# Mutating a minibinder against a DUF2285 protein

The target is a DUF2285 domain-containing protein from Sphingomonadaceae.

Target sequence: MTNLIDVPSEEGEVCDYDLNNLALYAALMDAADAGLSWQESARQILRLDEYDIISFDLYERHLQRARWIVGKGLQSALIAFSKKT

Starting binder sequence: SEERDRRIEELIDELSEELAKKFEKVIEKKARGKGEEEVRRLREKARHELSIIARIARQFVKQNEDLSEEEEYEKVVKIYMELYDFFRDELLP

Backbone model:
Amino acid sequence: MTNLIDVPSEEGEVCDYDLNNLALYAALMDAADAGLSWQESARQILRLDEYDIISFDLYERHLQRARWIVGKGLQSALIAFSKKT
Amino acid sequence: SEERDRRIEELIDELSEELAKKFEKVIEKKARGKGEEEVRRLREKARHELSIIARIARQFVKQNEDLSEEEEYEKVVKIYMELYDFFRDELLP
Repeated sequence: MTNLIDVPSEEGEVCDYDLNNLALYAALMDAADAGLSWQESARQILRLDEYDIISFDLYERHLQRARWIVGKGLQSALIAFSKKT
Repeated sequence: SEERDRRIEELIDELSEELAKKFEKVIEKKARGKGEEEVRRLREKARHELSIIARIARQFVKQNEDLSEEEEYEKVVKIYMELYDFFRDELLP
């Protein structure tokens, strides 16, 4: 079971949470590109109550993390994948 | 550009097809002594994992427009190879 509070900070070292949630990250980025609201994405992808005050924060943290991993953090991510094998 | 988009999609399709063949060989080995339902589960999981790899590669390309064509190709290939190794090991145990 994934505890969404465990999502790493935007530029923190790539960790097991990231490796276990690549599908989640891909879905969030694709949804943002498709124009889904943060409420729809939080509800449909993260399974959050979009009326809960923490839900926007968790959505934003996950999306920012996902974008960092495929952007500036990519080299760090690829190293982490290599170490797991 | 439209030409860049086409080139990248062709590369992703090629890599995905190649990795689909690699996953199938792994599944055939692991399926020895297994029932049809387990084989089906492994194939569905491999298909799902391959789709994740492709989506990550597309997102990388979208967010890294300043790379040369050669650097872009190299990074996409590396994404595919590293994530395949990672997911293959998850599938095998």

Nothing here is measured in a lab: the structures are computed, and each effect is judged from the predicted interface.

## Helix 3 and the neighbouring face of helix 2

Q: On binder helix 3, Lys78 rests against target Leu78, and Asp89 grazes target Thr85. What does Lys78Glu/Asp89Ala do?

A: The variant is predicted to bind more tightly and becomes the working design. Glu78 still meets target Leu78, Ala89 has no stable partner, and binder Phe86 gains contact with target Phe81. That aromatic packing may help, though neither mutation can be credited alone.

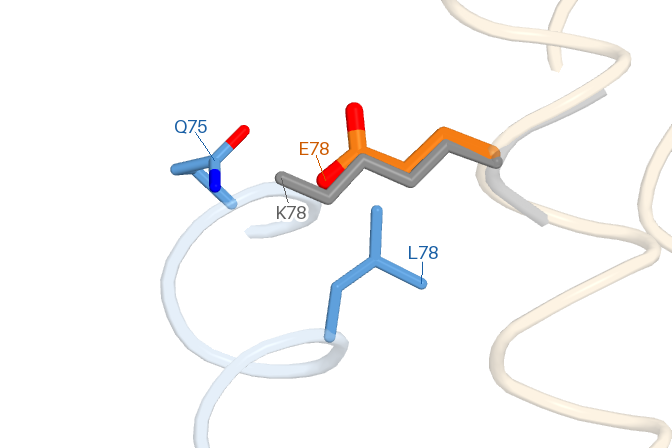
Lys78Glu beside target Gln75 and Leu78, with the old side chain gray, the new one orange and target residues blue. In every panel, a dashed line is a polar contact in that particular model; the text follows the consensus of the predictions, so the two can differ.

Q: Binder Ile56 touches target Val70, while binder Lys75 touches target Leu74 and hydrogen-bonds to target Gln75. How does Ile56Leu/Lys75Arg fare?

A: Predicted binding is about the same, so the working design stays. Leu56 adds target Leu22 and Ala26, and Arg75 keeps only the hydrogen bond. Binder Gln59 and Gln63 lose target Val70, so gains and losses may cancel.

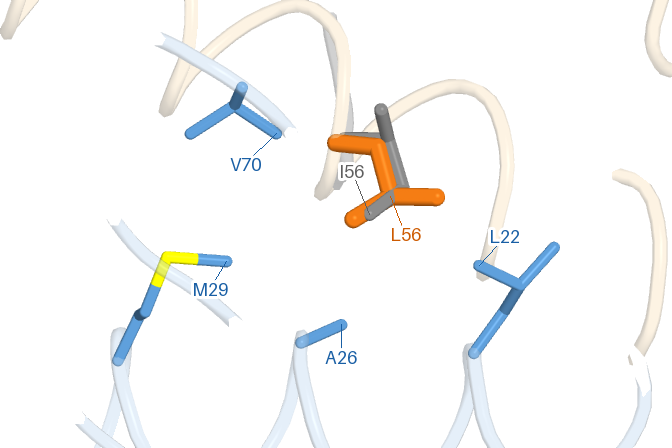
Ile56Leu with target Leu22, Ala26, Met29 and Val70.

Q: Gln63Tyr/Lys75Ser/Asp85Lys replaces a glutamine against target Arg67 and Val70, the lysine bonded to target Gln75, and an aspartate grazing target Thr85. What follows?

A: The modelled interaction gets much weaker. Tyr63 keeps its neighbours and hydrogen-bonds to target Arg67, Lys85 stays peripheral, and Ser75 loses its hold on the target. Serine may be too short, or tyrosine too bulky.

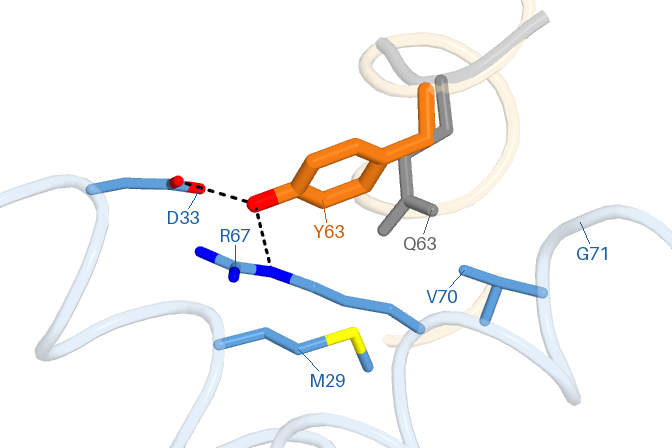
Gln63Tyr with target Met29, Asp33, Arg67, Val70 and Gly71.

Q: Binder Gln59 touches target Met29 and Val70 and hydrogen-bonds to target Asp30 and Asp33. Binder Leu83 meets target Phe81, and binder Asp85 skims target Thr85. What about Gln59His/Leu83Ala/Asp85Gly?

A: This set is predicted to improve binding and is carried forward. His59 keeps the packing and the Asp30 bond, and Ala83 still reaches Phe81. Binder Gln63 gains a bond to the backbone of target Arg67, binder Glu82 reaches target Phe81, and binder Ile56 trades target Val70 for Leu22, although binder Lys75 loses its hydrogen bond. A smaller residue at 83 may let the helices settle better, but its effect is not isolated.

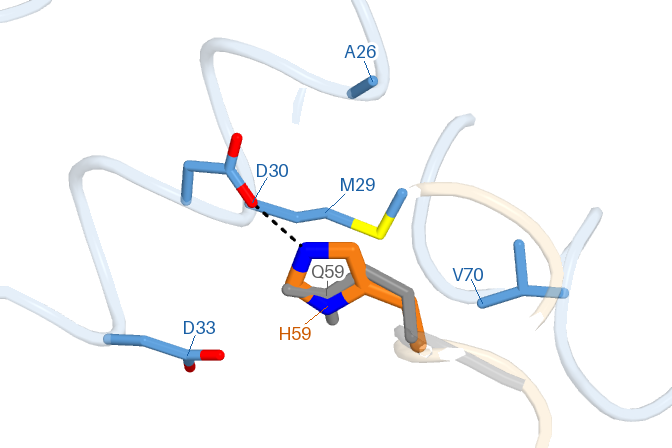
Gln59His with target Ala26, Met29, Asp30, Asp33 and Val70.

## Around target Leu22, Arg67 and Phe81

Q: Binder Ile56 now touches target Leu22, His59 bonds to target Asp30, and Gln63 bonds to the backbone of target Arg67. What is the effect of Ile56Tyr/His59Gln/Gln63Tyr?

A: The variant is predicted to bind far more weakly. Tyr56 bonds to the backbone of target Leu22 and spreads over target Ala26, Met29 and Val70. Gln59 bonds to target Asp33 instead of Asp30, and Tyr63 bonds to Arg67 but no longer to its backbone. Despite the added contacts, the large rings may fit this face poorly.

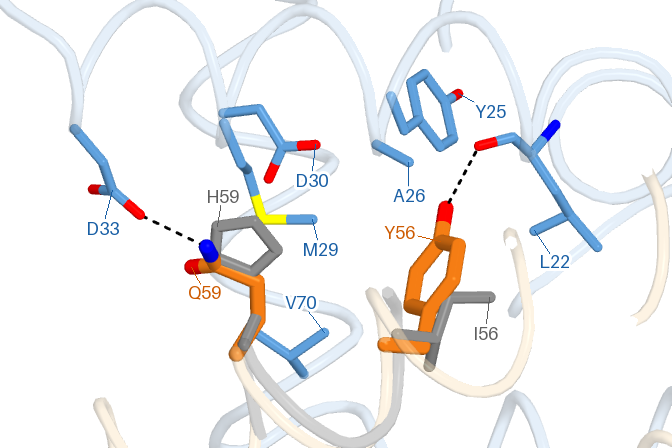
His59Gln and Ile56Tyr with target Leu22, Ala26, Met29, Asp30, Asp33 and Val70.

Q: Binder Phe60 covers target Val70 and Leu74, Glu82 lies against target Leu78 and Phe81, and Ala83 shares that Phe81. How does Phe60Ile/Glu82Tyr/Ala83Tyr compare?

A: It is predicted to impair binding severely. Each position keeps its partners, while Tyr82 adds target Ser82 and Tyr83 adds target Leu22. However, binder Ile56 loses Leu22, and binder Gln63 loses target Arg67. Bulk on helix 3 may push helix 2 out of place.

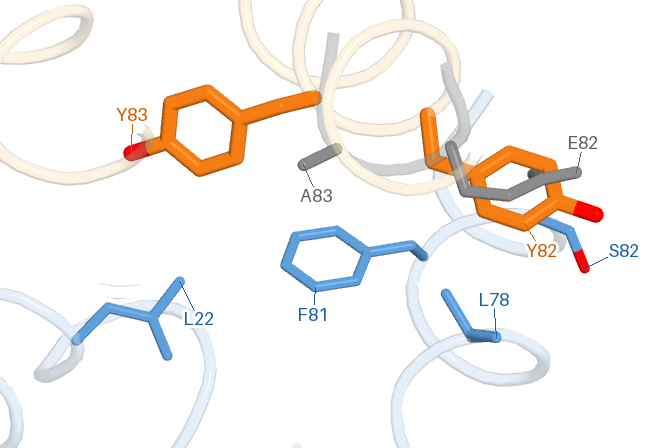
Glu82Tyr and Ala83Tyr with target Leu22, Leu78, Phe81 and Ser82.

Q: Ile56Leu/Gln63Pro/Glu78Lys changes residues touching target Leu22, Arg67 and Leu78, respectively. What happens?

A: The modelled interaction gets much weaker, and the binder cannot be placed reliably, so no new contacts can be read. Proline is the likeliest cause, since it lacks the backbone NH that would help hold helix 2 together.

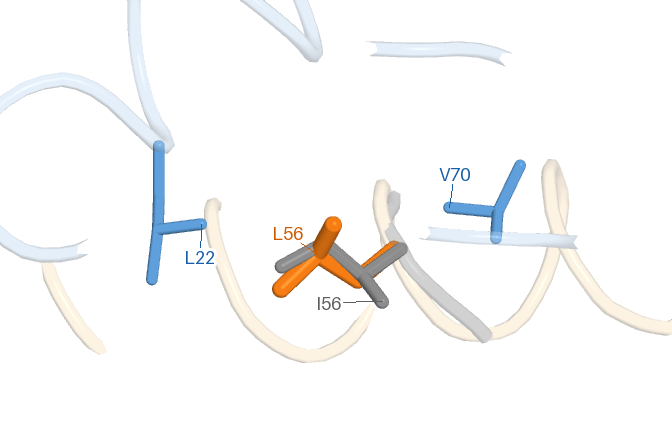
Ile56Leu, overlaid on the working design's pose, with target Leu22 and Val70.

Q: Binder Lys62 forms a salt bridge with target Asp33, while binder Glu82 and Ala83 both meet target Phe81. What does Lys62His/Glu82His/Ala83His do?

A: Much weaker binding is predicted. His62 has no lasting contact, and binder Phe87 loses target Leu22. Both helix 3 histidines touch Phe81, and His82 bonds to target Ser82 and the backbone of target Leu78. These bonds apparently cannot offset the lost salt bridge, the added bulk, or both.

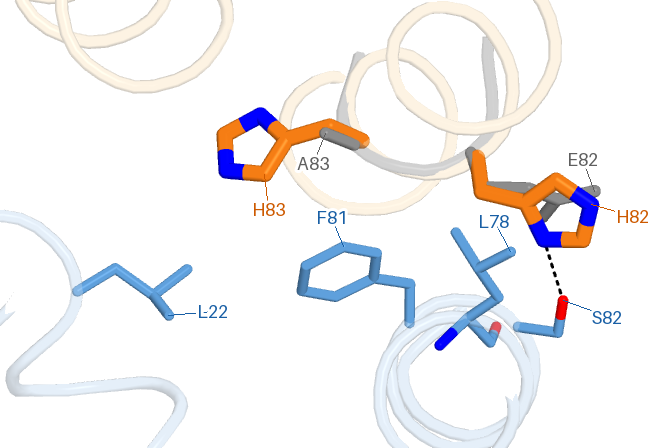
Glu82His and Ala83His with target Leu22, Leu78, Phe81 and Ser82.

Q: Binder Leu42 and Arg47 have no stable target partners, whereas Glu82 rests on target Leu78 and Phe81. What comes of Leu42Ala/Arg47Ala/Glu82Gly?

A: The modelled interaction is essentially unchanged, and the variant is not kept. Gly82 only brushes Phe81, and binder Lys75 and Phe87 lose target Leu74 and Leu22, respectively. The glutamate's packing therefore seems dispensable.

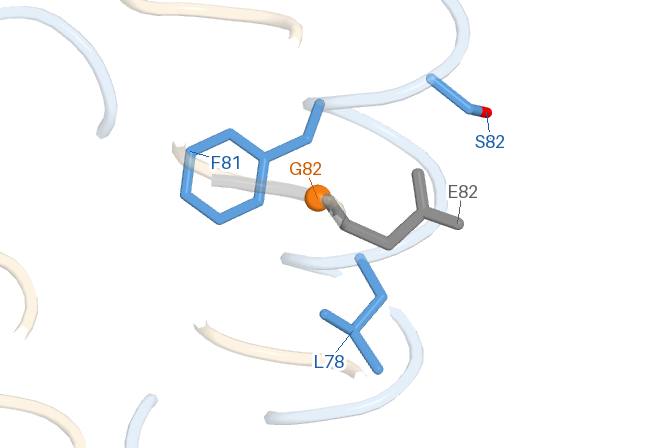
Glu82Gly with target Leu78, Phe81 and Ser82.

Q: Binder Glu78 touches target Leu78, and binder Ala83 touches target Phe81. How does Glu78Ile/Ala83Ile fare?

A: It is predicted to bind more weakly. Both contacts remain, and Ile83 also reaches target Leu22, while binder Ile56 shifts from Leu22 to target Val70. Tyr83 came with a similar loss of Leu22, suggesting that a large side chain at 83 can compete with helix 2 for space.

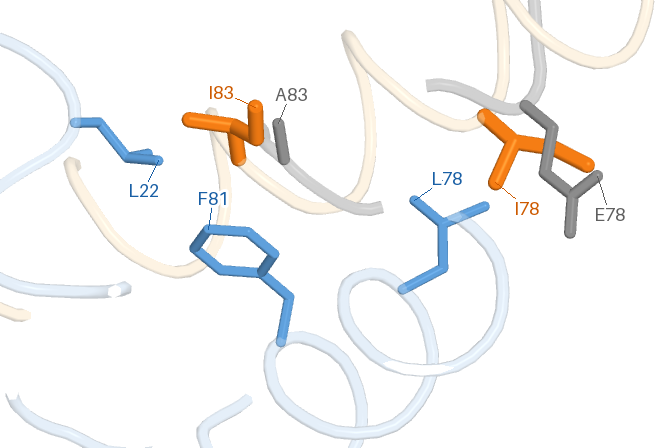
Ala83Ile and Glu78Ile with target Leu22, Leu78 and Phe81.

## The polar contacts and the connecting loop

Q: Binder Arg55 lies on target Ala26 and forms a salt bridge with target Asp30. Binder Gln63 bonds to target Arg67, and binder Phe86 meets target Leu19, Phe81 and Lys84. What about Arg55Phe/Gln63Trp/Phe86Val?

A: The set is predicted to impair binding greatly, and no dependable arrangement of the complex emerges. Losing the charge at 55, crowding 63 and shrinking the hydrophobic side chain at 86 are all plausible causes.

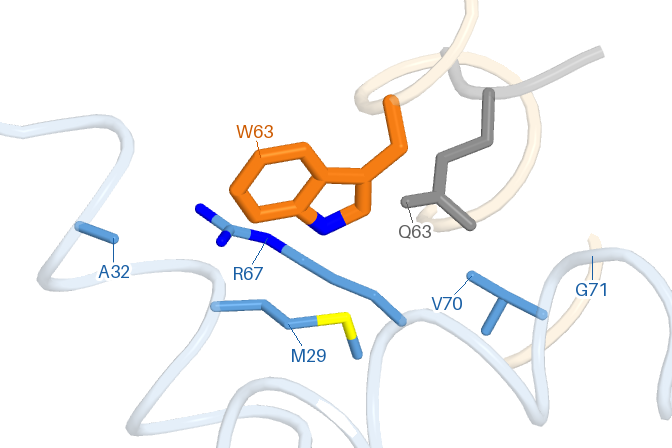
Gln63Trp with target Met29, Ala32, Arg67, Val70 and Gly71.

Q: Asn64, in the binder's loop, hydrogen-bonds to the backbone of target Val70. Binder Phe60 and Lys75 both touch target Leu74. What follows from Phe60Met/Asn64Leu/Lys75Met?

A: The modelled interaction gets weaker. Met60 preserves the phenylalanine's contacts, but Leu64 and Met75 hardly reach the target, and binder Gln63 loses target Arg67. Leucine's side chain cannot hydrogen-bond, so the loss of anchoring to the target backbone is a likely reason.

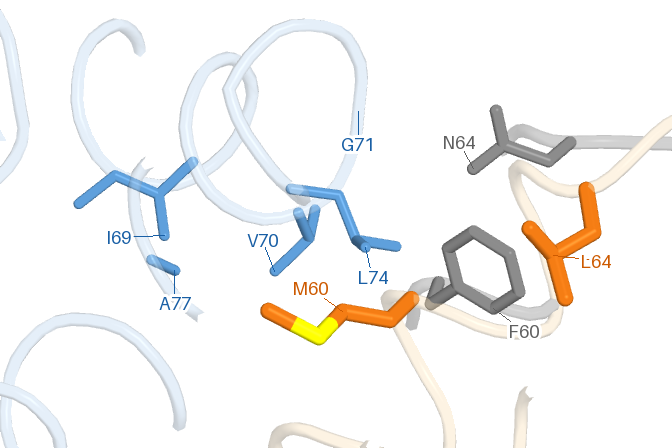
Phe60Met and Asn64Leu with target Ile69, Val70, Gly71, Leu74 and Ala77.

## The hydrophobic face and the outer helix

Q: Binder Lys75 leans on target Leu74, and binder Glu82 on target Leu78 and Phe81. What does Lys75Tyr/Glu82Val do?

A: The variant is predicted to bind far more weakly. Tyr75 and Val82 keep the same partners, so the contacts do not explain the drop. Valine's low preference for helices might contribute.

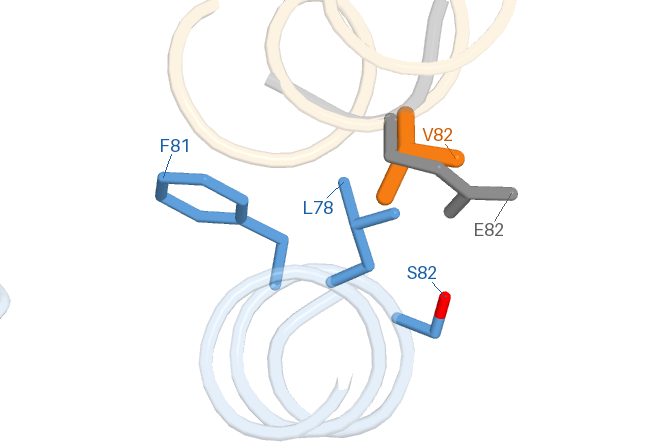
Glu82Val with target Leu78, Phe81 and Ser82.

Q: Binder Ile56 touches target Leu22, Glu82 touches target Leu78 and Phe81, and Glu90 has no regular partner. How does Ile56Leu/Glu82Gly/Glu90Gln compare?

A: The modelled interaction gets stronger, and this becomes the working design. Leu56 spans target Leu22 and Val70, while Gly82 skims target Phe81 and Thr85. Some packing goes, including that of binder His59 on Val70. Leucine may bridge this hydrophobic patch better, but Leu56 and Gly82 each appear earlier in neutral variants, so the gain may depend on context or on Gln90.

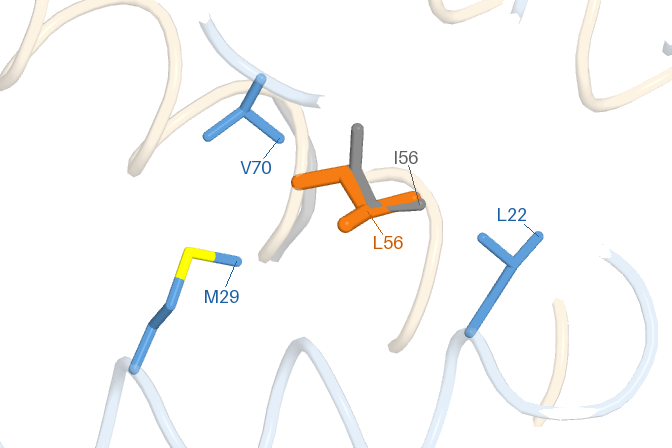
Ile56Leu with target Leu22, Met29 and Val70.

Q: Lys22Leu/Lys25Glu/Glu74Arg alters residues on binder helices 1 and 3 that have no persistent target contact. What is the result?

A: Predicted binding holds level, and the working design stays. The new side chains do not engage the target either, which probably explains it.

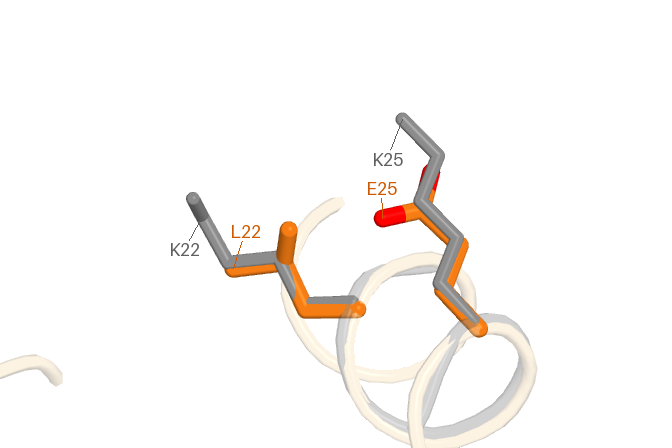
Lys22Leu and Lys25Glu, with no target residue near enough to draw.

## Along helix 2

Q: Binder Ile52 sits against target Leu22 and Ala23, Ala83 meets target Phe81, and Asp5 is outside the interface. What does Asp5Ala/Ile52Thr/Ala83Gly do?

A: The variant is predicted to bind about as tightly and is not adopted. Thr52 keeps both partners, Gly83 grazes Phe81, and Ala5 remains uninvolved. Threonine branches like isoleucine, which may be enough to preserve the fit.

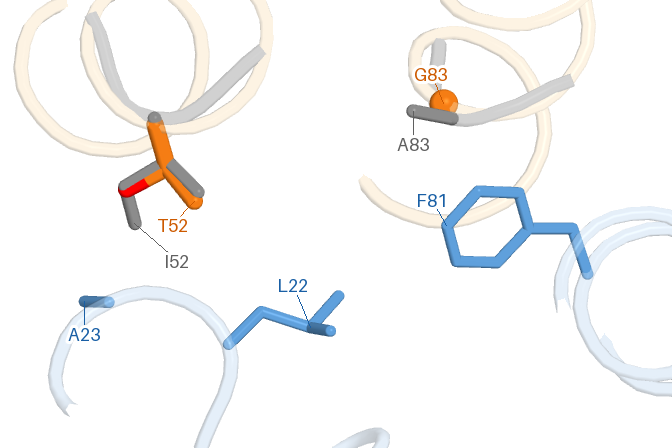
Ile52Thr and Ala83Gly with target Leu22, Ala23 and Phe81.

Q: Binder Arg55 and His59 both engage target Asp30, by salt bridge and hydrogen bond, while binder Ile52 touches target Leu22 and Ala23. What comes of Ile52Val/Arg55Phe/His59Asn?

A: The modelled interaction gets far weaker. Val52 keeps its partners, Phe55 lies across target Tyr25, Ala26, Met29 and Val70, and Asn59 touches the last two. Neither now bonds to Asp30, and binder Leu56 and Phe60 lose Val70. The ring seems to disturb existing packing while leaving an acidic group unpaired.

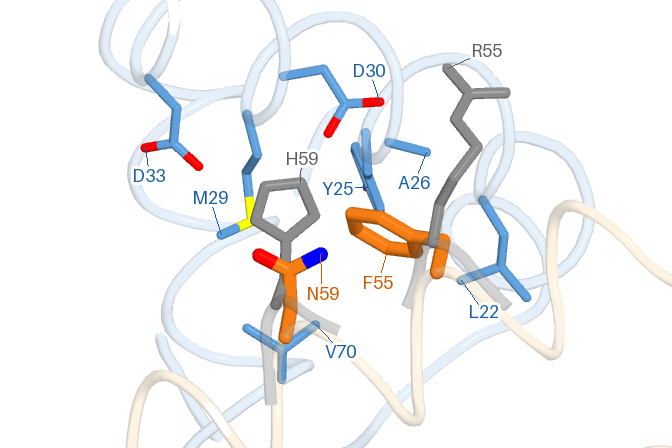
Arg55Phe and His59Asn with target Tyr25, Ala26, Met29, Asp30 and Val70.

Q: Binder Phe60 covers target Val70 and Leu74, Gln63 bonds to the backbone of target Arg67, and Phe87 brushes target Leu22. How does Phe60Met/Gln63Met/Phe87Tyr fare?

A: Little change in binding is predicted, so the working design stays. Met60 keeps only Val70, Met63 lies against Arg67 and Val70 without the hydrogen bond, and Tyr87 remains marginal. Packing by a flexible side chain may compensate for that bond.

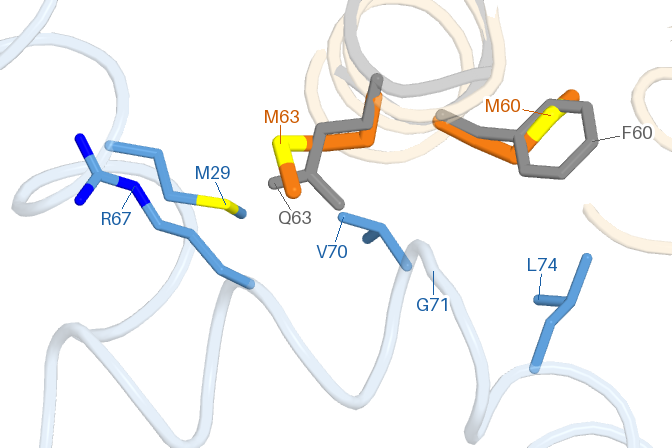
Gln63Met and Phe60Met with target Met29, Arg67, Val70, Gly71 and Leu74.

## The whole interface

The best design carries Ile56Leu/Gln59His/Lys78Glu/Glu82Gly/Leu83Ala/Asp85Gly/Asp89Ala/Glu90Gln. It is predicted to bind far more tightly than the starting binder, with a confidently modelled interface.

Final binder sequence: SEERDRRIEELIDELSEELAKKFEKVIEKKARGKGEEEVRRLREKARHELSIIARLARHFVKQNEDLSEEEEYEKVVEIYMGAYGFFRAQLLP

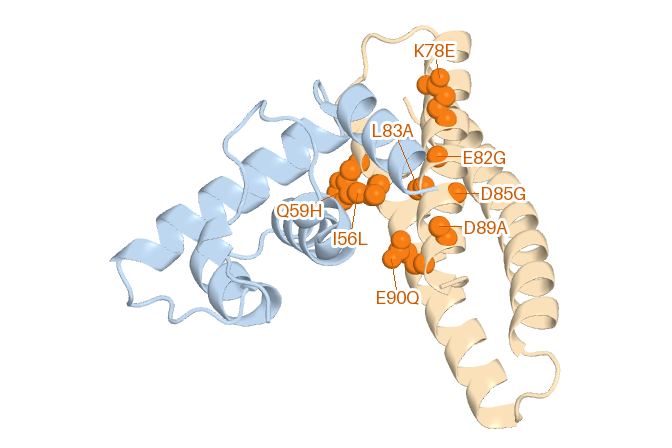
The final complex, with the target pale blue, the binder pale orange and side chains that differ from the start as orange spheres.

The predictions favor a hydrophobic centre with polar anchors beside it. On binder helix 2, Ile52, Leu56 and Phe60 cover target Leu22, Ala23, Val70 and Leu74. On helix 3, Ile79 meets target Leu74, and Phe86 meets target Leu19, Phe81 and Lys84. Threonine at binder position 52 and methionine at 60 appear tolerable.

Target Asp30 and Asp33 are best matched in the models by positive or hydrogen-bonding side chains, here binder Arg55, His59 and Lys62. Binder Gln63 and Asn64 bond to the target backbone, though methionine seems acceptable at 63. Opposite target Phe81, small residues are favored at binder positions 82 and 83.

Because the mutations come in groups, what to avoid is inferred from patterns. The predictions disfavor aromatic rings or proline at binder position 63, rings or branched side chains at 82 and 83, and removal of the polar groups at 55, 62 or 64. Every variant with an uncharged residue at 75 is also predicted to bind more weakly. Added bulk often makes new contacts on this target without strengthening the modelled interaction.